# Reshaping a minibinder against an Emticicia NlpC/P60 protein

The surface covered by this binder lay on an NlpC/P60 domain-containing protein from Emticicia, where a helix and neighboring loops presented hydrophobic side chains among acidic ones. The binder was a helical miniprotein of 71 residues. Every structure and binding verdict here came from computation, with no experimental measurement behind it.

Target sequence: MLQKCLVGSLFVILSLSNFASKANFTYDTPTKKKSVSATEEPIEESYLKLANDIQRYAKKFIGTRYKSGGKAAKGFDCSGFVGYVFKKFGMKLGACSTEMFRLGYDVETNEALAGDLIFFRRGRSPKSGISHVGIVVESNSKGLKFIHSATSKGVTISYLKDPYYSAHFVGVKRVIDSFK

Starting binder: MREFIRKLRALRRELGSSVTEAEFAAFVRESGYDPTDEEAALLYRLYRRYVKGDALGHALLIRVPRKIRPQ

Computed backbone of the complex, before any changes:
């Protein structure tokens, strides 16, 4: 009972070129420019542009000091930094890391992309609450790096493979495309 | 959308590359979307990227349905 819906692929052979020549082997003929990959590229480019714009904007604040309760460019706490960055792109993420953790959907670290949020707990126990959030910059076979407002360094790039961050890691959330 | 994401992850885990284009189109429609033939073909290509571990394929599998008319 397999359904085979192979009703006619329509190959449209259009001859629009006025250039001849030997043929036209360049023909036009067969190469209609409309291909399935062309429709994928704009959607992919749009996602990558947004993700890159978020991380580039975030990087403008490297070196900004940490300030408990800070939500402005004169000093940020962890969620204040993330909220400030995403607000520029019209995404309201909530007031604190625990609210942000409820947004979007889970992704594995090997599925993480720039613009995803990465979360850490206060202690090593799974029962410890979420206490820290950052923005993924890159995730690949060499690991995941993220930008965040760290208590001792302010806005900086850190690596998940660092033993402290690995021990406190909770998860990654994708928030892009989680809003209207 | 959360249910779509969960089912998509399960589909990849359980069936992976054995899912045909027609079966994937049916999965999308059962999830409440009404893709055109071109949109269904695009979604299937993104599914194949996702099966191969392409993180962007996964992200785009979520982006595209948000732009498709619900049934």
């Amino acid at each position: 009972m397999l359904q085979k819906c192979l009703v006619g692929s329509l190959f449209v052979i259009l001859s629009l070129s006025n250039f001849a020549s030997k043929a036209n082997f360049t023909y036009d003929t067969p190469t209609k420019k409309k291909s399935v990959s062309a429709t994928e590229e704009p959607i992919e480019e749009s996602y990558l542009k947004l993700a890159n714009d978020i991380q580039r904007y975030a990087k403008k604040f490297i070196g900004t000091r940490y300030k408990s309760g800070g939500k402005a460019a004169k000093g940020f706490d962890c969620s204040g930094f993330v909220g400030y960055v995403f607000k520029k792109f019209g995404m309201k993420l909530g007031a604190c890391s625990t609210e942000m953790f409820r947004l979007g959907y889970d992704v594995e670290t090997n599925e993480a992309l720039a613009g995803d949020l990465i979360f850490f707990r206060r202690g090593r126990s799974p029962k410890s609450g979420i206490s820290h959030v950052g923005i993924v910059v890159e995730s690949n076979s060499k690991g995941l790096k993220f930008i965040h407002s760290a208590t001792s360094k302010g806005v900086t790039i850190s690596y998940l493979k660092d033993p402290y961050y690995s021990a406190h890691f909770v998860g990654v959330k994708r928030v892009i495309d989680s809003f209207k | 959308m959360r249910e779509f994401i969960r089912k998509l992850r399960a589909l990849r885990r359980e069936l992976g590359s054995s899912v045909t284009e027609a079966e994937f189109a049916a999965f999308v429609r059962e999830s409440g979307y009404d893709p055109t033939d071109e949109e269904a073909a695009l979604l299937y290509r993104l599914y194949r990227r996702y099966v191969k571990g392409d993180a962007l394929g996964h992200a785009l599998l979520i982006r595209v349905p948000r732009k498709i008319r619900p049934q």

In the starting model, binder helix 4 laid Leu56, Ala59 and Leu60 across a target patch formed by Ile43, Glu44, Tyr47 and Leu48. Binder helix 3 offered arginines to target Glu40 and Glu44, while helix 1 met the target loop around Tyr105.

Each mutant carried a pair of swaps made in the template, meaning the best binder up to that point. A result therefore belonged to the pair, and could not be assigned with certainty to either swap.

## The acidic rim and the target's tyrosines

The first mutant combined L42K and R66K. Binder Leu42 had rested against target Glu40, and binder Arg66 had hydrogen-bonded to the target backbone at Asp177 and Phe179. The swaps yielded a binder predicted to grip the target less firmly than the template.

Lys42 touched target Thr39 and Glu40, while Lys66 kept only the backbone bond to Asp177. The binder shifted, gaining links to target Glu108 and Glu111 but losing a salt bridge to Glu40 and a hydrogen bond to Ser46. The losses may have outweighed the gains, though no one contact explained the result.

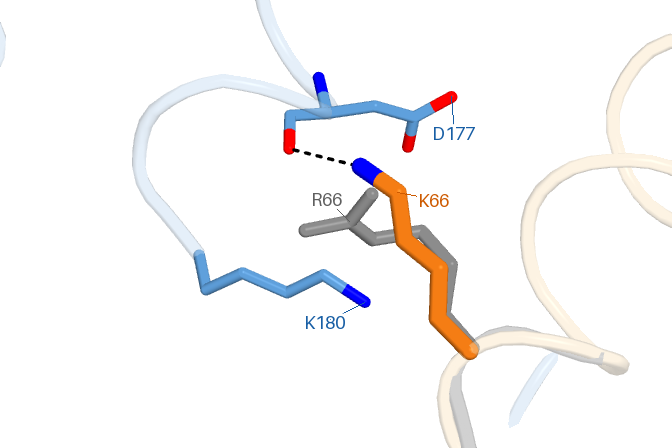
R66K near target Asp177 and Lys180, with the old side chain in gray, the new one in orange and target residues in blue. Here and below, any dashes link polar atoms that lie close in one sampled model; the text counts only contacts that most of the models share.

Next came I5L and R49G. Ile5, in binder helix 1, had leaned on target Tyr105, and Arg49, in helix 3, had formed salt bridges with target Glu40 and Glu44. Computationally, this mutant bound very unfavorably compared with the template.

It could not be placed reliably on the target, so there were no new contacts to read. Glycine removed a positive charge facing acidic residues and also tends to destabilize helices, either of which could have mattered, as could the altered branching at position 5.

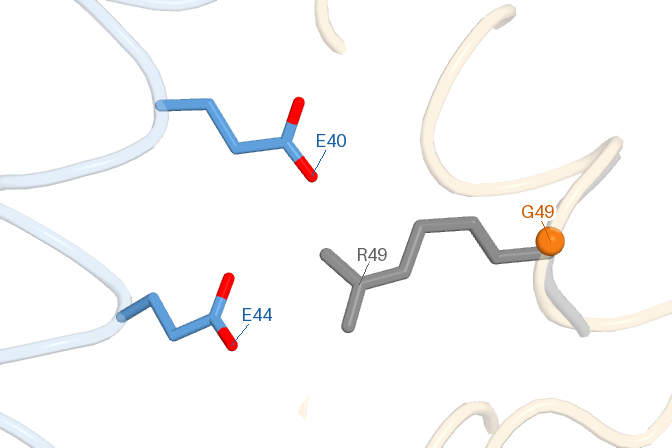
R49G beside target Glu40 and Glu44.

A59L and R63Q were evaluated together in helix 4. Binder Ala59 had sat against target Tyr47 and Arg174. Binder Arg63 had lain along target Ile43 and Tyr47, hydrogen-bonded to Ser46 and paired with the charge of Asp177. The result was a far looser predicted binder than the template.

No dependable binding arrangement emerged. Leucine may have been too large for the space that alanine filled, while the cost of removing the charge at position 63 could not be judged from this pair.

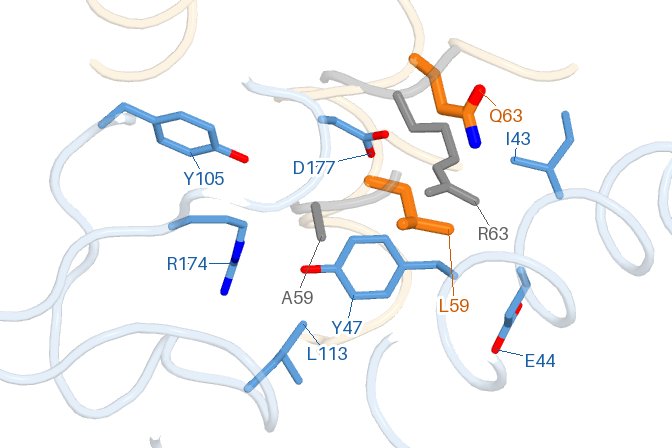
A59L and R63Q among target residues including Ile43, Tyr47, Arg174 and Asp177.

R49Q with R66N replaced the binder arginines that had reached target Glu40 and Glu44 on one side and the backbone of Asp177 and Phe179 on the other. The predicted call was sharply reduced binding.

The model left the binder's position uncertain. Amide side chains can still form hydrogen bonds, but they are shorter than arginine and neutral, so weaker attraction to this acidic surface was a plausible cause.

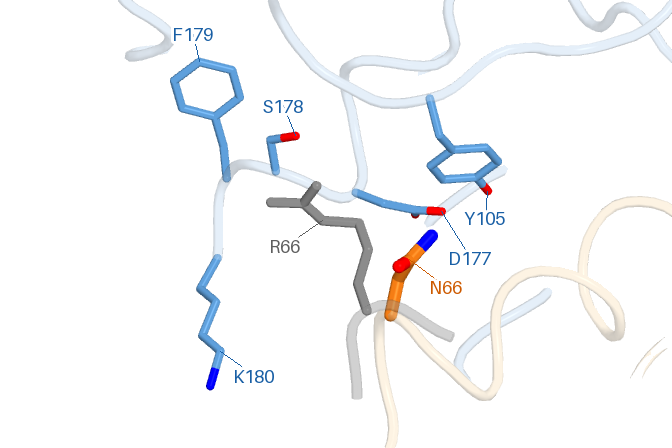
R66N with target Tyr105 and the stretch from Asp177 to Lys180.

I5F and I62V altered the binder isoleucines that both touched target Tyr105. This mutant was expected to bind much less avidly than the template.

It gave no trustworthy model of the complex. Both swaps preserved hydrophobic character, but one added a ring and the other trimmed a carbon, suggesting that shape mattered around the tyrosine or within the binder's own fold.

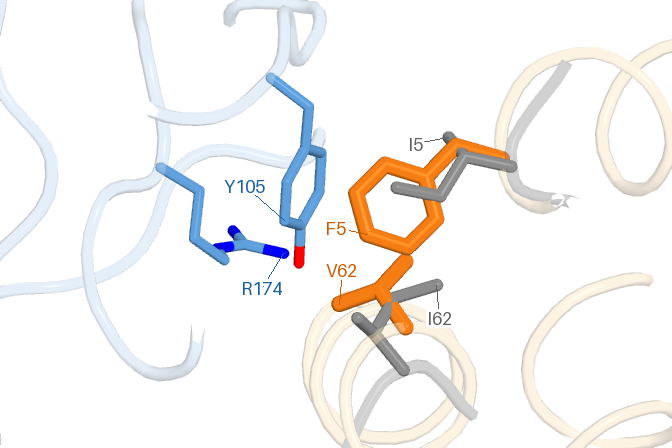
I5F and I62V near target Tyr105 and Arg174.

## Along binder helix 4

A59R and R63I returned to the binder alanine against target Tyr47 and Arg174, and to the arginine that paired with target Asp177. They yielded a binder modelled to grip far less firmly than the template.

Its placement was unresolved. Arginine at position 59 probably brought too much bulk into a close contact, along with a positive charge near target Arg174, and isoleucine at 63 could make no salt bridge.

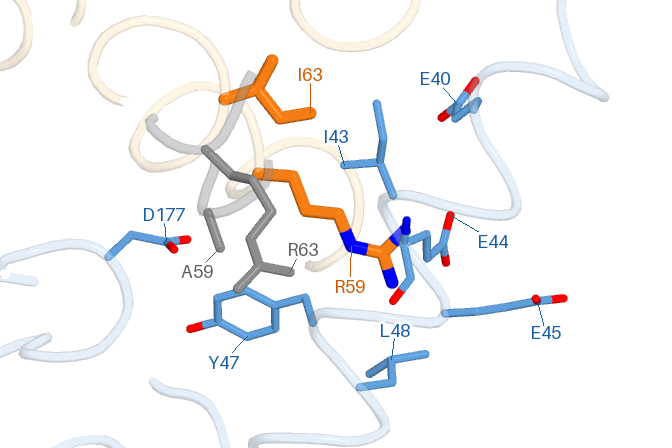
A59R and R63I with target residues including Ile43, Glu44, Tyr47 and Asp177.

A55V and L56K changed adjacent residues. Binder Ala55 had nestled against target Glu111 and Leu113, while binder Leu56 had covered target Glu44, Tyr47 and Leu48. In the computation, the mutant bound much less favorably than the template.

No convincing complex was found. Lysine may have put a charge where a hydrophobic patch would strip away its water, and valine, which branches close to the backbone, may have crowded the alanine's site.

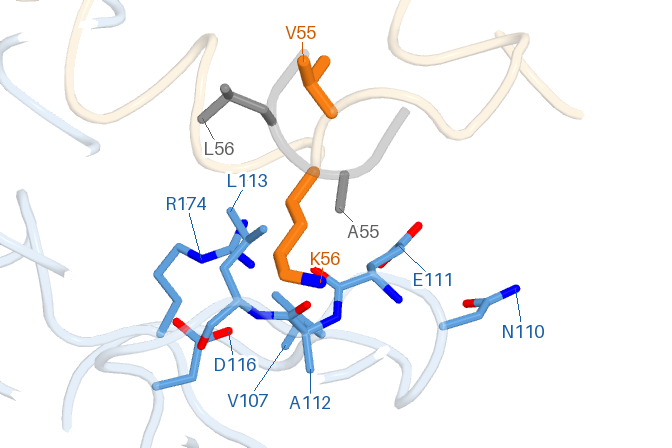
A55V and L56K with target residues including Glu111, Leu113 and Arg174.

The next pair under evaluation was H58F and K67R. Binder His58 had only grazed target Tyr105, Val107, Glu111 and Arg174, and binder Lys67 had made no lasting contact. The result was a tighter predicted binder, which became the template.

Phe58 lay against target Glu111, while Arg67 found no steady partner. The binder shifted so that its Arg9 formed a salt bridge with target Glu108 and its Tyr50 hydrogen-bonded to target Glu111, although contacts with target Arg174, Ser46 and Phe179 were lost. The larger, less polar ring may have filled the interface better. The same Arg9 and Tyr50 links had appeared with L42K and R66K, so they did not guarantee a gain.

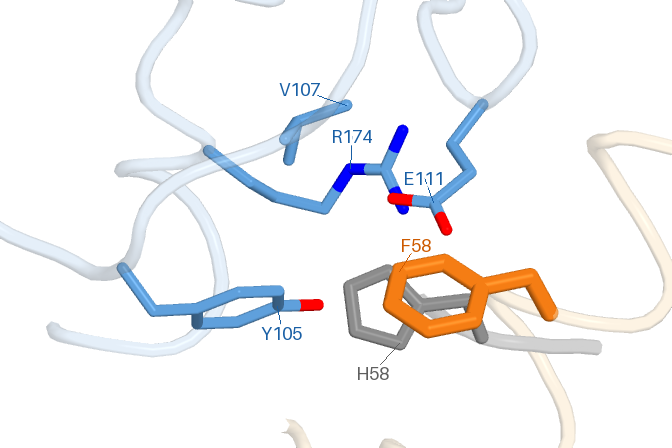
H58F among target Tyr105, Val107, Glu111 and Arg174.

On this template, F58Y and I62Y put tyrosines where binder Phe58 had met target Glu111 and binder Ile62 had met target Tyr105. The prediction was a steep reduction in binding.

The binder had no well-defined position on the target. A hydroxyl is costly to bury without a partner, and a ring at position 62 needed more room than isoleucine, so either swap could have disturbed the fit.

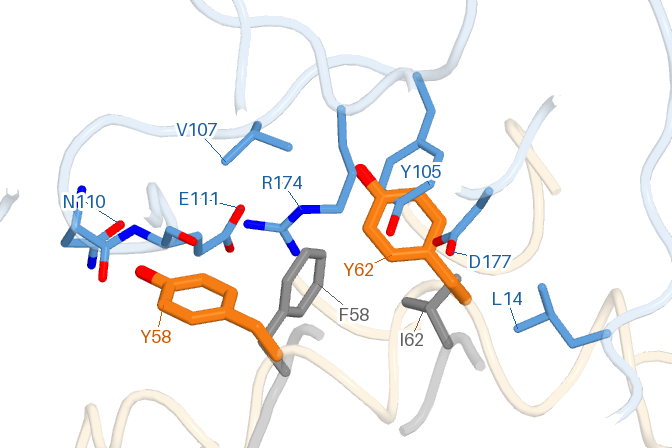
F58Y and I62Y with target residues including Tyr105, Val107, Glu111 and Arg174.

R48Q in helix 3 and P65M in helix 4 changed binder residues that had no consistent contact with the target. This mutant was expected to bind more avidly than the template, and both swaps were carried forward.

Neither new side chain engaged the target steadily, but the binder shifted and its Phe58 now also reached target Tyr105. The effect was presumably indirect. Proline lacks the backbone hydrogen needed for regular helical bonding, so replacing it may have steadied helix 4, although R48Q could also have contributed.

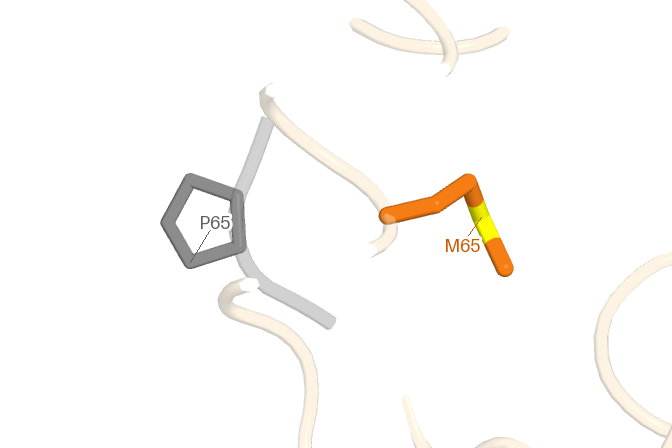
P65M on the binder, with no target residue near enough to be drawn.

## Between target Tyr47 and Glu111

F58L was paired with R63Y. In the template, binder Phe58 spanned target Tyr105 and Glu111, while binder Arg63 bonded to the backbone of target Ile43, lay on Tyr47 and formed a salt bridge with Asp177. The swaps yielded a binder predicted to hold the target less firmly.

Leu58 kept only target Tyr105, and Tyr63 touched only target Ile43. Binder Tyr50 also let go of target Glu111. Thinner coverage of that glutamate and the loss of polar contacts from position 63 were both likely costs.

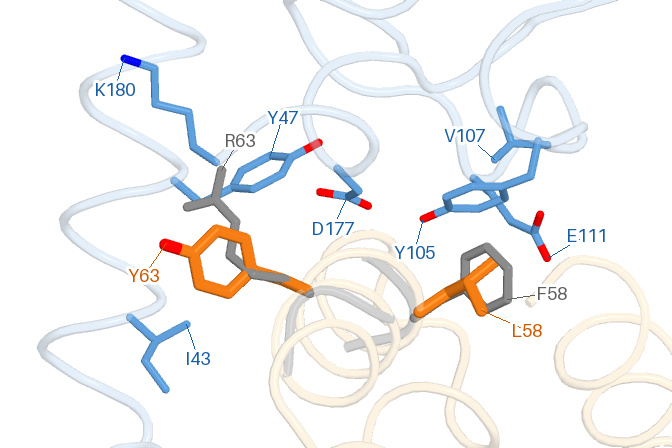
F58L and R63Y with target residues including Ile43, Tyr47, Tyr105, Glu111 and Asp177.

Y50H and A59S followed. Binder Tyr50 had both pressed against and hydrogen-bonded to target Glu111, and binder Ala59 had touched target Tyr47. Computationally, the binder carrying them bound far less favorably than the template.

His50 scarcely reached the glutamate. Ser59 gained a hydrogen bond to target Arg174, but binder Leu60 came away from target Tyr47. The new bond apparently did not repay the lost interactions, perhaps because polar groups must give up water to pair at an interface.

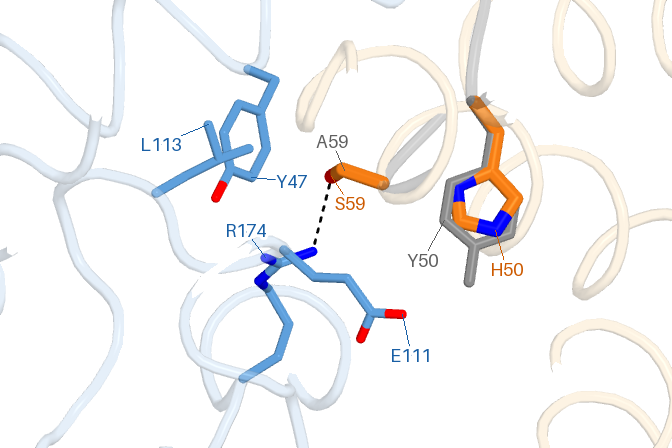
Y50H and A59S near target Tyr47, Glu111, Leu113 and Arg174.

Y50W was then evaluated with L60A, changing the same tyrosine at target Glu111 and the binder leucine that covered target Ile43, Glu44 and Tyr47. The result was a looser predicted binder than the template.

Trp50 preserved both kinds of contact with the glutamate, whereas Ala60 only brushed target Ile43 and Glu44. The shifted binder gained polar links through helix 1 but brought its Asp54 close to target Glu44. Lost hydrophobic packing and repulsion between those acids were the likeliest explanations.

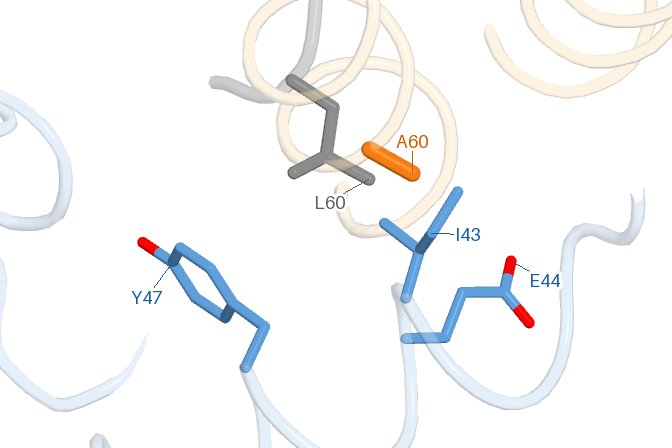
L60A facing target Ile43, Glu44 and Tyr47.

A55L and F58Y enlarged binder Ala55, which had touched target Glu111 and Leu113, and binder Phe58, which had touched target Tyr105 and Glu111. The predicted call was greatly weakened binding.

No reliable bound structure was obtained. Both mutants that enlarged position 55 had now fared badly, as had both with tyrosine at 58. Crowding near target Glu111 fitted that pattern, though neither change was tested alone.

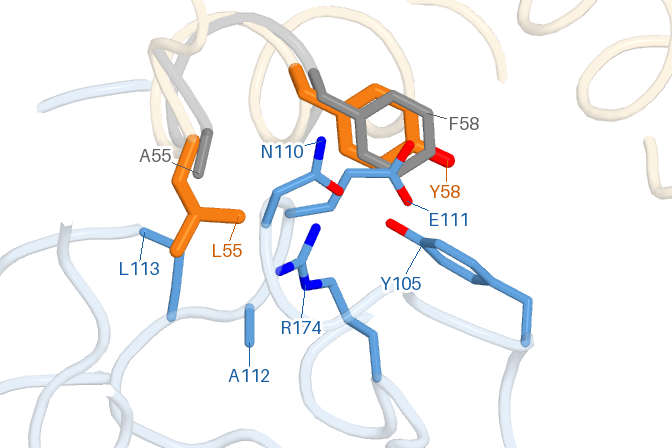
A55L and F58Y among target residues including Tyr105, Glu111 and Leu113.

## Binder helix 1 and the edge at target Asp177

I5V shortened the binder residue lying on target Tyr105, and R66N replaced an arginine that by now only skimmed target Asp177. The mutant was expected to bind about as well as the template, which was retained.

Val5 still met the tyrosine, and Asn66 bonded to the backbone of target Asp177. Hydrogen bonds appeared at target Arg102 and Ser46 as binder Tyr50 lost target Glu111, so gains and losses seemed to cancel. This tolerance hinted that R49Q had been the costlier partner of R66N earlier, although the template had since changed.

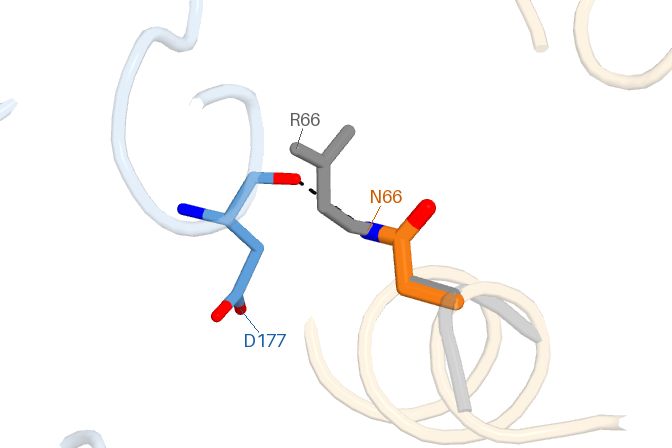
R66N beside target Asp177.

R12K and R63Q changed binder Arg12, in glancing contact with target Asn110, and binder Arg63, which engaged target Ile43, Tyr47 and Asp177. They yielded a binder predicted to grip about as firmly as the template, and were not carried forward.

Lys12 had no stable contact. Gln63 stayed on target Tyr47, touched Phe179 and hydrogen-bonded to Ile176 and Ser178, while binder Arg67 took over the salt bridge to target Asp177. The charge at 63 thus appeared replaceable when other contacts compensated. That cast suspicion on A59L in the earlier R63Q mutant, though that binder had lacked Arg67.

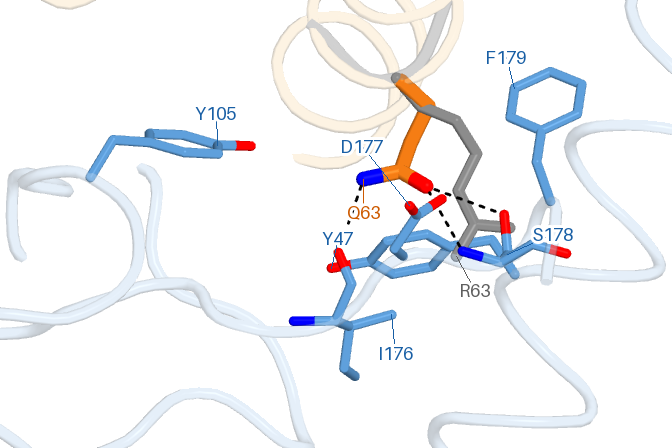
R63Q with target Tyr47, Tyr105 and the stretch from Ile176 to Phe179.

R12S and I62E altered the same arginine near target Asn110 and the binder isoleucine resting on target Tyr105. Computationally, this mutant bound unfavorably compared with the template.

Ser12 made no persistent contact. Glu62 stayed against the tyrosine and added a hydrogen bond to it, but its negative charge sat near target Asp177. That repulsion, perhaps with the loss of a positive charge at position 12, probably outweighed the new bond.

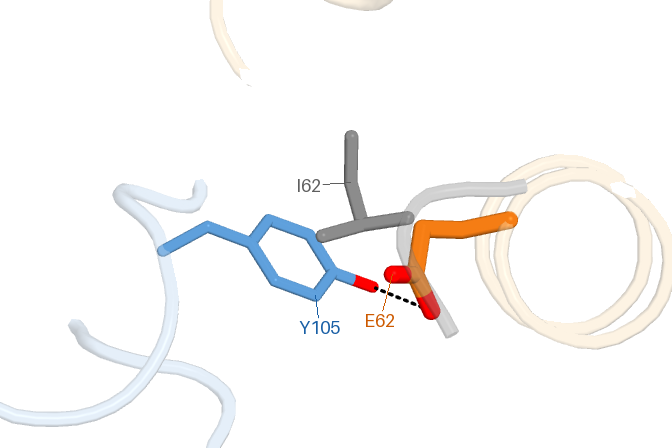
I62E beside target Tyr105.

## The whole interface

The best design carried R48Q, H58F, P65M and K67R. It was predicted to bind far better than the starting binder, and its interface was modelled with confidence.

Final binder: MREFIRKLRALRRELGSSVTEAEFAAFVRESGYDPTDEEAALLYRLYQRYVKGDALGFALLIRVMRRIRPQ

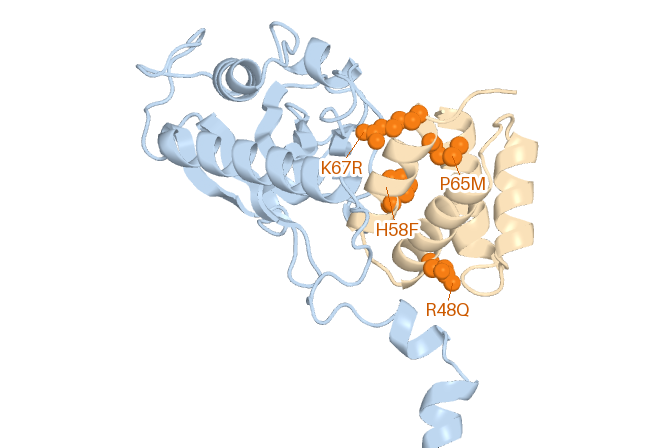
The final complex, with the target in pale blue, the binder in pale orange and the side chains that differ from the start as orange spheres.

The predictions favored a closely fitted hydrophobic face on binder helix 4. Leucines at 56 and 60 covered the patch around target Tyr47, alanines at 55 and 59 occupied what appeared to be tight spaces, and phenylalanine at 58 spanned target Tyr105 and Glu111. Aliphatic side chains at 5 and 62 completed the packing on target Tyr105. Away from direct contact, glutamine at 48 and methionine at 65 were favored as a pair.

Around that face, the predictions favored partners for the target's acids: binder Arg9 for target Glu108 and Glu111, binder Arg49 for target Glu44, and a large aromatic hydrogen-bond donor at 50 for target Glu111. Position 63 suited arginine, with glutamine tolerated when binder Arg67 paired with target Asp177 instead. The changes to avoid, each judged only alongside another swap, were extra bulk at 55 or 59, tyrosine at 58, a charge at 56, a small residue at 60, an acid at 62 and loss of the arginine at 49.